# A minibinder for an Edwardsiella tarda DUF2635 protein

The target is a DUF2635 domain-containing protein from Edwardsiella tarda, and the sequence used here may be just one domain of it.

Target sequence: MMKLIKPAREGVLVRKENGERLESEGEALPLTAWWYRREAEGDVTITDVTEIMPEPVVAKAQKSKSGEK

The binder has 81 residues and meets the target with two helices.

Starting binder sequence: QLVRNLSKEEKPIMMKKLIIIARLILAPADIPDRMMREYDANAAKGKYVDPARGRRIMRELRKLYKPLNVILMMYMEIANQ

Predicted structure:
Amino acid sequence: MMKLIKPAREGVLVRKENGERLESEGEALPLTAWWYRREAEGDVTITDVTEIMPEPVVAKAQKSKSGEK
Amino acid sequence: QLVRNLSKEEKPIMMKKLIIIARLILAPADIPDRMMREYDANAAKGKYVDPARGRRIMRELRKLYKPLNVILMMYMEIANQ
């Protein structure tokens, strides 16, 4: 349930549910309804958290082809 | 585990119910969400904002989102079964 949650663009200041600002580079956070709402408003992007997993996991990313870029 | 394993027939019924419940709870959150966005926009423009009011709006939002988060977790558990 952990996801990488990032501001959608540089300079977008996003508030976390605890009232603090979301880090500009994003944070690995539990996926919540709060973040879905911020995504629907266009303020954040929500992606999978990718660990240090070089090639084999990249193969799963290859199913989206070079879209991993 | 919030939701026991469901049958093929039960899954779509429960997921549909969870979506309906989430929408009913989410609708009243639109107002305080807009208030918080306006508060933050004013602060970014350098206008005075009352920090205590900002904290009260956030507290209201947290109360509204608490049951939504439970609904989301139930939905995600079913989706991952």
């Amino acid at each position: 349930m952990m996801k990488l949650i990032k501001p959608a663009r540089e300079g977008v200041l996003v508030r976390k549910e605890n009232g603090e600002r979301l880090e500009s580079e994003g944070e690995a956070l539990p996926l919540t309804a709060w973040w879905y709402r911020r995504e629907a408003e266009g303020d954040v992007t929500i992606t999978d958290v990718t660990e240090i997993m070089p090639e084999p996991v990249v193969a799963k990313a290859q199913k989206s082809k070079s879209g991993e870029k | 585990q919030l939701v026991r394993n469901l049958s093929k027939e039960e899954k779509p019924i429960m997921m549909k119910k969870l979506i309906i419940i989430a929408r009913l709870i989410l609708a009243p959150a639109d107002i305080p969400d807009r208030m918080m966005r306006e508060y933050d926009a004013n602060a970014a423009k350098g206008k005075y904002v009352d920090p205590a009011r900002g904290r009260r709006i956030m507290r209201e939002l947290r109360k509204l989102y608490k049951p939504l988060n439970v609904i989301l977790m139930m939905y995600m558990e079913i989706a991952n079964q």

The site on the target has a helical part, made up of Ala33, Trp34, Tyr36, Arg37, Arg38 and Glu41. Beside it lie loop residues: the stretch from Arg15 to Gly19, along with Thr32 and Asp43. The site thus offers both charged groups and nonpolar surface.

In the starting complex, binder helix 1 supplies the salt bridges. Its Asp30 and Asp33 face the target's helical arginines, its Arg37 pairs with target Glu41 and Asp43, and its Asp40 pairs with target Arg15. Binder helix 2 supplies most of the packing, with Met58, Leu61 and Tyr65 gathered around target Trp34. Both chains have an Arg37.

All structures and changes in binding described here are computed, not measured. Each design is a mutation of the reference, meaning the best design so far, and is compared with it. The starting binder is the first reference.

## Helix 1 away from the site

The first design carries p.Met14Glu, at a binder position with no steady contact with the target. Here the mutation is predicted to keep binding steady, and it is not retained. Glu14 makes no steady contact either. Elsewhere, binder Leu26 gains a backbone hydrogen bond to target Arg37, and binder Asn69 and Leu72 settle against target Ala33, while binder Met58 and Leu72 lose touch with target Glu17 and Thr32, respectively. These shifts appear to have little net effect.

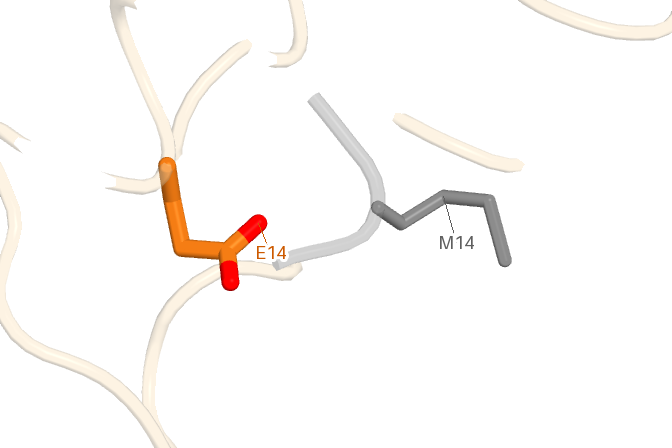
p.Met14Glu with the old binder laid onto the new pose, the old side chain in gray and the new in orange; target residues, blue in these close-ups, are too distant to appear. Only one of the repeated predictions is pictured each time, with dashes for its possible hydrogen bonds; a bond that most other predictions lack is treated as absent in the text.

## Helix 2 beside target Thr32, Ala33 and Tyr36

p.Leu72Met replaces a binder leucine that rests on target Thr32 and Tyr36. The computed verdict is that the change is inconsequential, so the reference stands. Met72 keeps both contacts and adds target Ala33, which binder Leu68 now also lies against. Methionine is nonpolar, flexible and close to leucine in size, so it probably covers this patch about equally well.

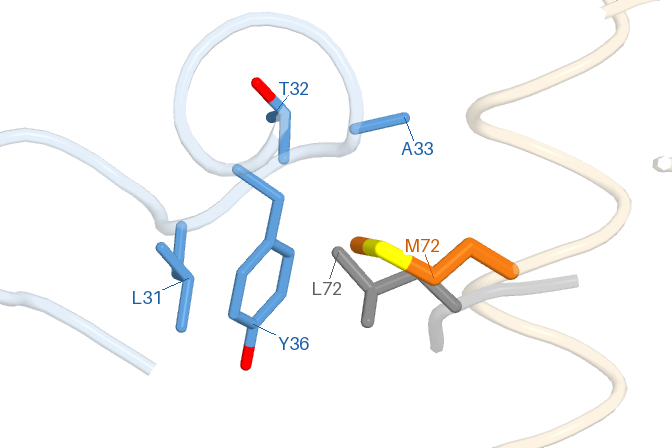
p.Leu72Met beside target Leu31, Thr32, Ala33 and Tyr36.

p.Asn69Asp alters a binder residue that touches target Thr32 and hydrogen-bonds to the backbone of target Ala33. According to the model, it likely has no effect on binding, and it is left out. Asp69 loses both contacts and puts a negative charge near target Glu17, while binder Leu68 gains contact with target Ala33. The contacts do not explain why so little is lost, although aspartate does preserve the size and shape of asparagine.

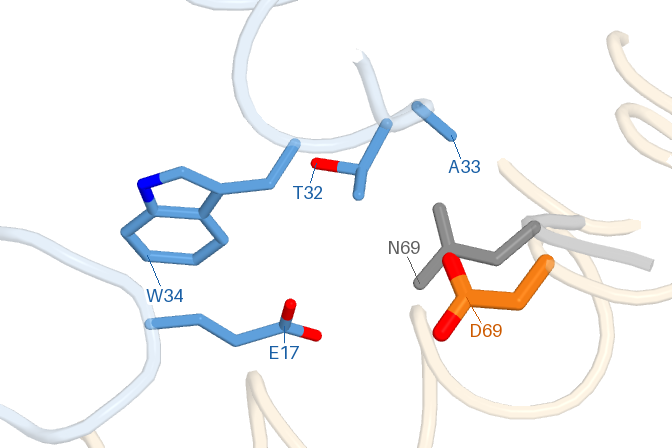
p.Asn69Asp with target Glu17, Thr32, Ala33 and Trp34.

p.Leu72Glu puts an acid in place of the binder leucine on target Thr32 and Tyr36. Here the mutation lowers predicted binding and is discarded. The model cannot place this binder reliably, so no new contacts can be read. A likely reason is that a carboxylate must give up water to sit on this patch and finds no positive partner in return.

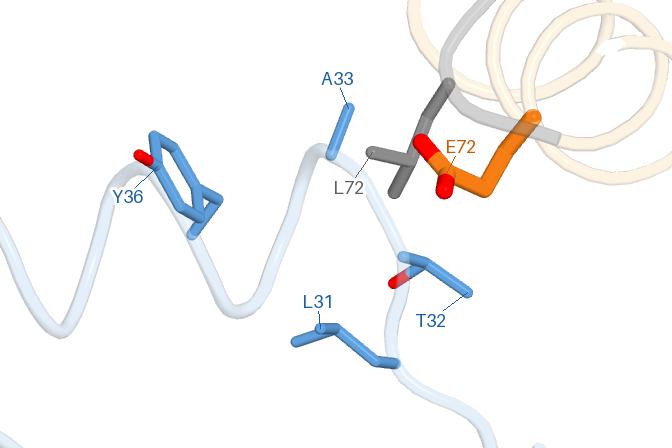
p.Leu72Glu near target Leu31, Thr32, Ala33 and Tyr36.

p.Leu68Tyr enlarges a binder side chain that only grazes target Ala33. The variant is computed to be detrimental, and Leu68 stays. The complex has no dependable pose. Target Ala33 is small and lets the binder helix come close, which may leave too little room for a rigid phenol ring.

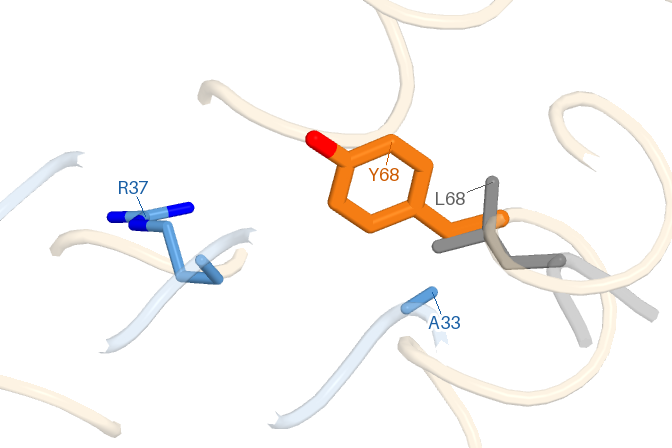
p.Leu68Tyr next to target Ala33 and Arg37.

p.Leu72Ile swaps the binder leucine on target Thr32 and Tyr36 for its isomer. From what the model says, this likely diminishes binding, so it is dropped. Ile72 touches target Ala33 and Tyr36 but not Thr32, and binder Leu68 moves against target Ala33. Isoleucine branches next to the backbone, which suits a helix less well and restricts its reach. Taken with the methionine and glutamate results, this suggests that position 72 needs a nonpolar side chain without that early branch.

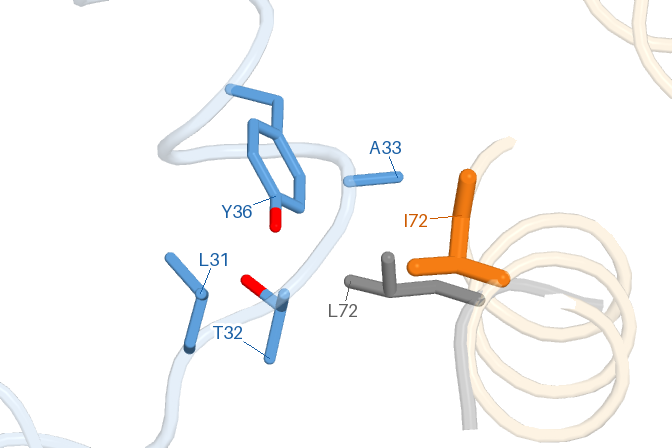
p.Leu72Ile against target Leu31, Thr32, Ala33 and Tyr36.

## Helix 1 facing the target's helical arginines

p.Asp33Glu lengthens a binder acid by one methylene. The original aspartate lies against target Arg37, forms salt bridges with both that residue and target Arg38, and sits near the like charge of target Glu41. Here the mutation raises predicted binding, and this design becomes the reference.

Glu33 still rests on target Arg37 and remains near Glu41, but keeps only the salt bridge to Arg38. Binder Asn69 also loses its contact with target Thr32. The gain therefore does not come from added contacts. The longer side chain may meet target Arg38 with better geometry, and glutamate generally favors a helix more than aspartate does.

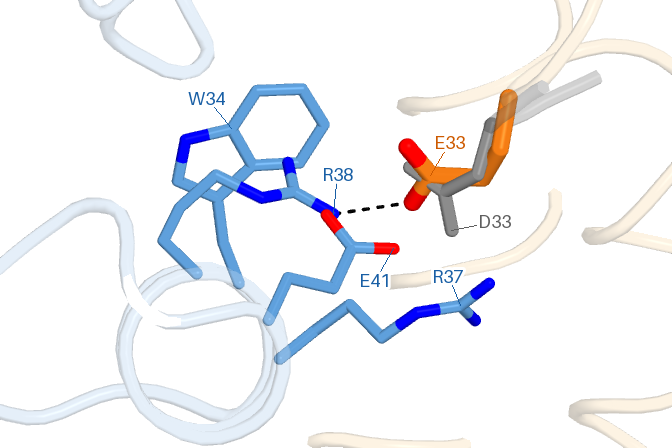
p.Asp33Glu among target Trp34, Arg37, Arg38 and Glu41.

## Position 63 in helix 2

p.Lys63Ile removes a charge from a binder position that has no lasting contact with the target. In the prediction the change is inconsequential, and the reference keeps its lysine. Ile63 does not engage the target either. Although its neighbor, binder Arg62, reaches target Glu17, this side chain probably points away from the site.

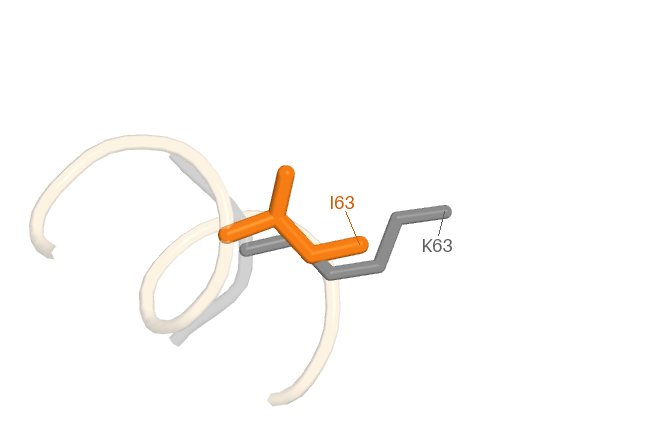
p.Lys63Ile, with no target residue near enough to be drawn.

## Helix 1 at target Arg15

p.Met36Ile changes the binder methionine that lies against target Arg15. The model indicates that this likely diminishes binding sharply, and it is rejected. No trustworthy pose emerges. Arginine offers a long aliphatic stem and a flat head for a flexible methionine to follow, and the shorter, branched isoleucine probably cannot make the same fit.

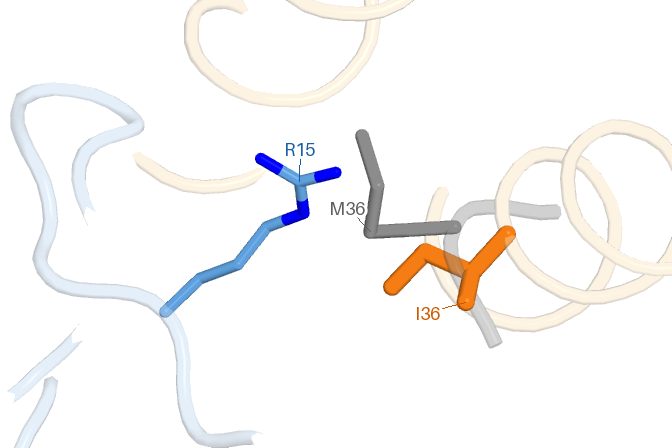
p.Met36Ile laid onto the earlier design's pose, beside target Arg15.

## The N-terminal loop and helix 1

p.Asn5Lys adds a positive charge to a binder loop, where the asparagine makes no steady contact with the target. Here predicted binding holds steady, and the mutation is not kept. Lys5 also stays clear of the target, so its charge is presumably too remote to matter.

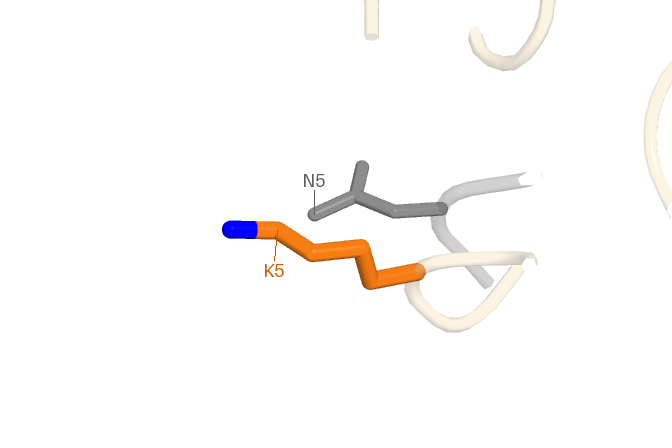
p.Asn5Lys, with no target residue within drawing range.

p.Pro28Glu replaces a proline in binder helix 1 that has no regular partner on the target. The computed verdict is beneficial, and the new reference carries p.Pro28Glu/p.Asp33Glu. Glu28 has no steady contact of its own, but binder Arg37 regains the salt bridge to target Asp43 seen in the starting complex.

The effect is probably indirect. Proline lacks a backbone amide hydrogen and constrains the chain, so replacing it may let the helix present its nearby charged residues better. The added negative charge could also suit this arginine-rich site, and this one variant cannot separate the two explanations.

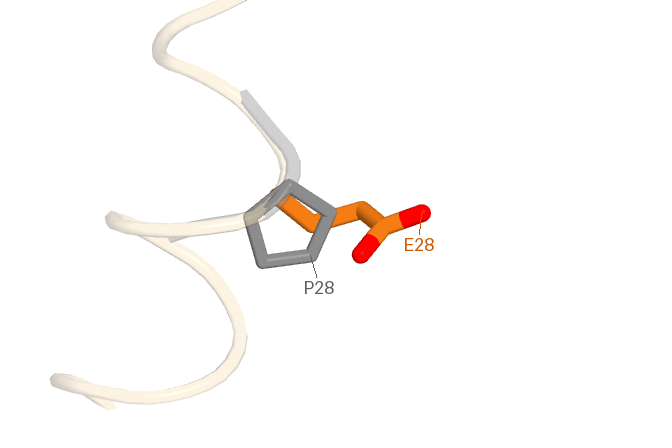
p.Pro28Glu, with no target residue close enough to show.

p.Lys16Arg exchanges one basic residue for another at a binder position that does not consistently touch the target. The model suggests no real effect on binding, and the reference is unchanged. Arg16 likewise finds no partner, as might be expected of a conservative change outside the interface.

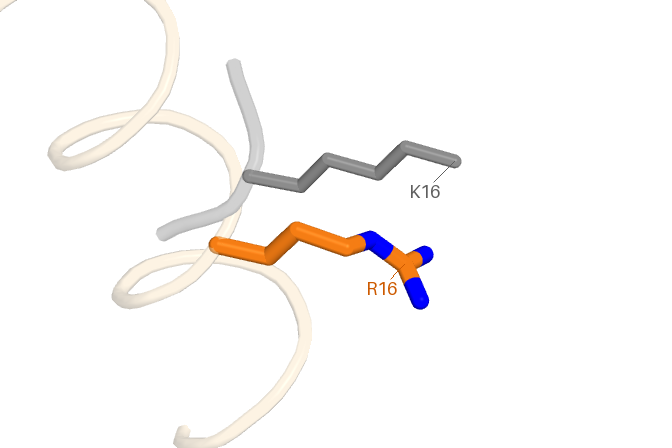
p.Lys16Arg, with the target too far away to be drawn.

## Contacts with target Arg15 and Trp34

p.Met36Arg puts a long, charged side chain in place of the binder methionine on target Arg15. Here the mutation greatly lowers predicted binding, so Met36 stays. The model again finds no reliable arrangement for the complex. Arginine has the reach that isoleucine lacks, but it would bring a positive charge up to target Arg15. The two results together suggest that this position needs a side chain that is both long and uncharged.

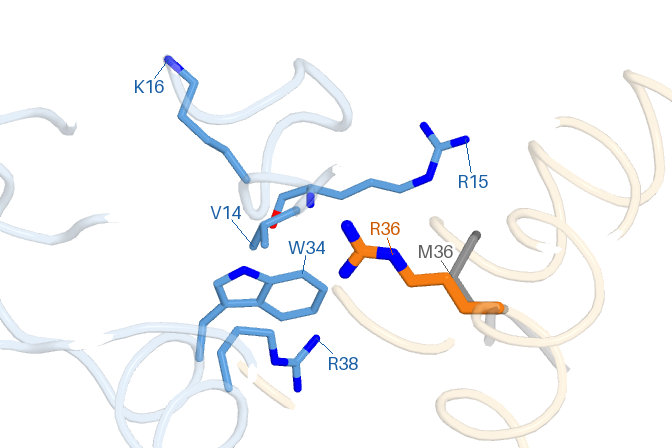
p.Met36Arg laid onto the earlier design's pose, with target Val14, Arg15, Lys16, Trp34 and Arg38.

p.Tyr65Trp enlarges a central binder aromatic. In the reference, the tyrosine lies against target Ala33, Trp34 and Arg37 and hydrogen-bonds to target Arg38. The variant is predicted to be detrimental and is set aside.

Trp65 keeps the three packing contacts but loses the hydrogen bond. Binder Met58 and Asn69 pick up target Gly19 and Thr32, respectively, while binder Asp30 loses its salt bridge to target Arg37 and binder Glu33 no longer rests on that arginine. The indole lacks tyrosine's hydroxyl, and its bulk may shift the binder enough to loosen helix 1.

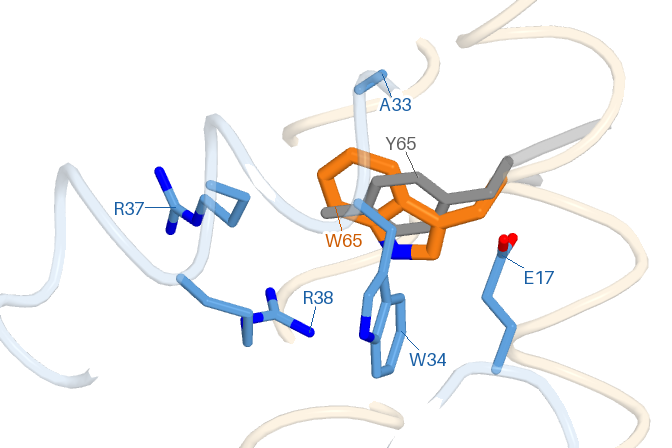
p.Tyr65Trp surrounded by target Glu17, Ala33, Trp34, Arg37 and Arg38.

## Position 17 in helix 1

p.Lys17Arg alters a binder lysine with no steady target contact. From what the model says, it likely leaves binding as it is, and it is not adopted. Arg17 also stays out of the interface, so, as at binder position 16, the choice of basic residue seems unimportant.

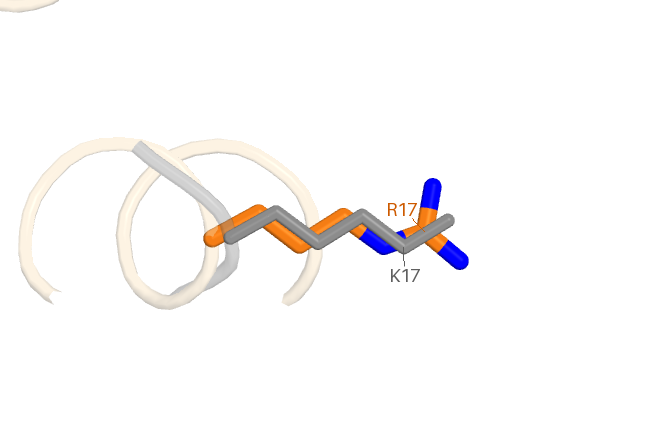
p.Lys17Arg, with no target residue nearby to draw.

## Helix 2 along target Ala33 and Tyr36

p.Met76Gln makes a binder side chain polar, one turn beyond Leu72, where the methionine has no persistent contact with the target. Here computed binding is about the same, and the reference stands. Gln76 just brushes target Tyr36, probably too lightly to contribute.

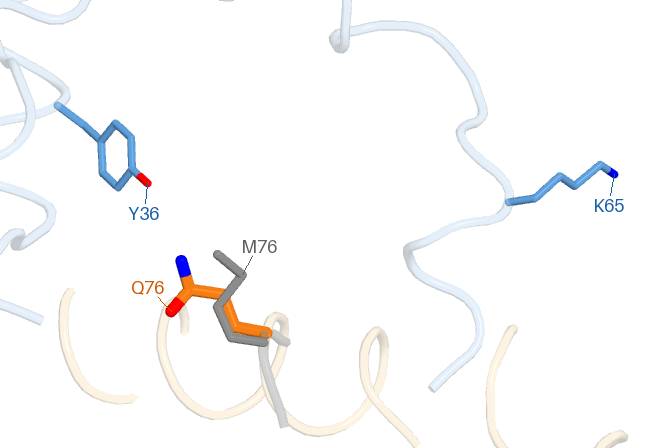
p.Met76Gln near target Tyr36 and Lys65.

p.Asn69Asp is now applied to the reference carrying p.Pro28Glu/p.Asp33Glu, in which the binder asparagine's contact is its hydrogen bond to the backbone of target Ala33. The predicted effect is again inconsequential, and Asn69 remains. This time Asp69 keeps the hydrogen bond, though it still sits near the like charge of target Glu17. The outcome is similar with or without that bond, so small size may matter more here than the bond itself.

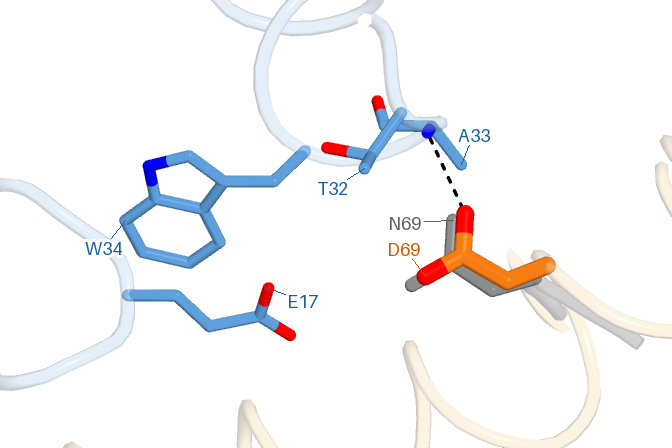
p.Asn69Asp in the updated reference, with target Glu17, Thr32, Ala33 and Trp34.

p.Asn69Met puts a longer, nonpolar side chain in place of the same binder asparagine, which is bonded to the target Ala33 backbone. According to the model, it likely diminishes binding by a wide margin, and it is discarded. The binder's placement becomes uncertain. Since aspartate is tolerated, the likely problem is that methionine crowds a tight, polar spot against the target's backbone.

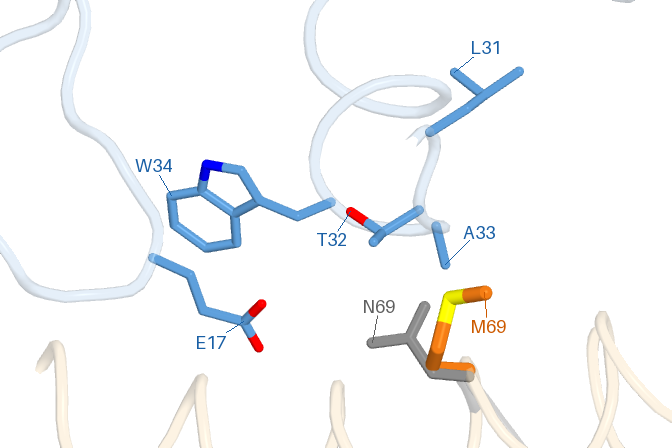
p.Asn69Met laid onto the earlier design's pose, with target Glu17, Leu31, Thr32, Ala33 and Trp34.

p.Leu68Phe replaces a binder leucine that, in the current reference, sits against target Ala33. Here the mutation lowers predicted binding and is not carried forward. Phe68 still touches target Ala33 and binder Leu26 gains contact with target Arg37, but binder Tyr65 loses its hydrogen bond to target Arg38. Both aromatics fare worse than leucine at this position, which points to ring bulk, more than tyrosine's hydroxyl, as the probable cause.

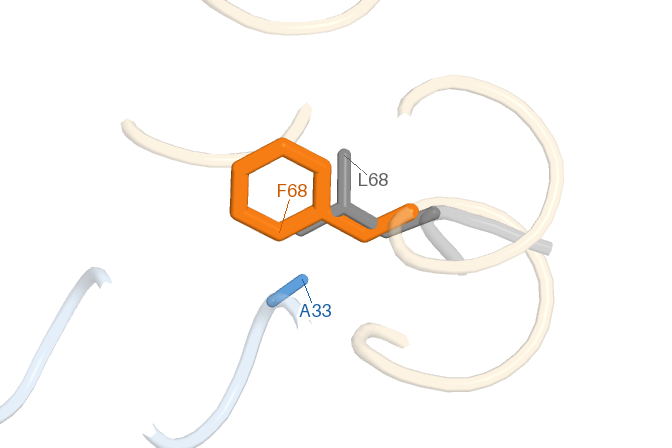
p.Leu68Phe against target Ala33.

## The resulting complex

The best design overall is p.Pro28Glu/p.Asp33Glu. It is predicted to bind far better than the starting binder, and its interface is modelled with confidence.

Final binder sequence: QLVRNLSKEEKPIMMKKLIIIARLILAEADIPERMMREYDANAAKGKYVDPARGRRIMRELRKLYKPLNVILMMYMEIANQ

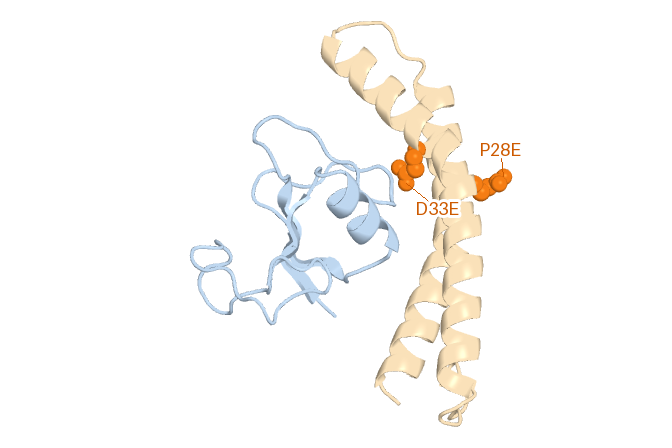
The whole final complex, with the target in pale blue, the binder in pale orange and the side chains that differ from the start as orange spheres.

## What the target wants from a binder

On binder helix 1, the predictions favor charges that complement the site: Asp30 for target Arg37, Glu33 for target Arg38, Asp40 for target Arg15, and Arg37 for target Glu41 and Asp43. Of these, only position 33 is varied, and there glutamate is preferred to aspartate. Glutamate is also preferred to proline at position 28, despite making no steady contact. Position 36 favors a long, flexible, uncharged methionine against target Arg15.

On binder helix 2, the predictions favor a close fit over extra bulk. Met58 and Leu61 cover target Trp34, and Arg62 bonds to the backbone of target Glu17, though none of the three is varied. Position 65 favors tyrosine, which both packs and hydrogen-bonds to target Arg38. Position 68 favors leucine, position 69 a small polar asparagine or aspartate, and position 72 leucine or methionine.

The changes to avoid most, according to the predictions, are isoleucine or arginine at binder position 36 and methionine at 69, followed by tryptophan at 65, tyrosine or phenylalanine at 68, and glutamate or isoleucine at 72. The mutations tried at binder positions 5, 14, 16, 17, 63 and 76 make little predicted difference.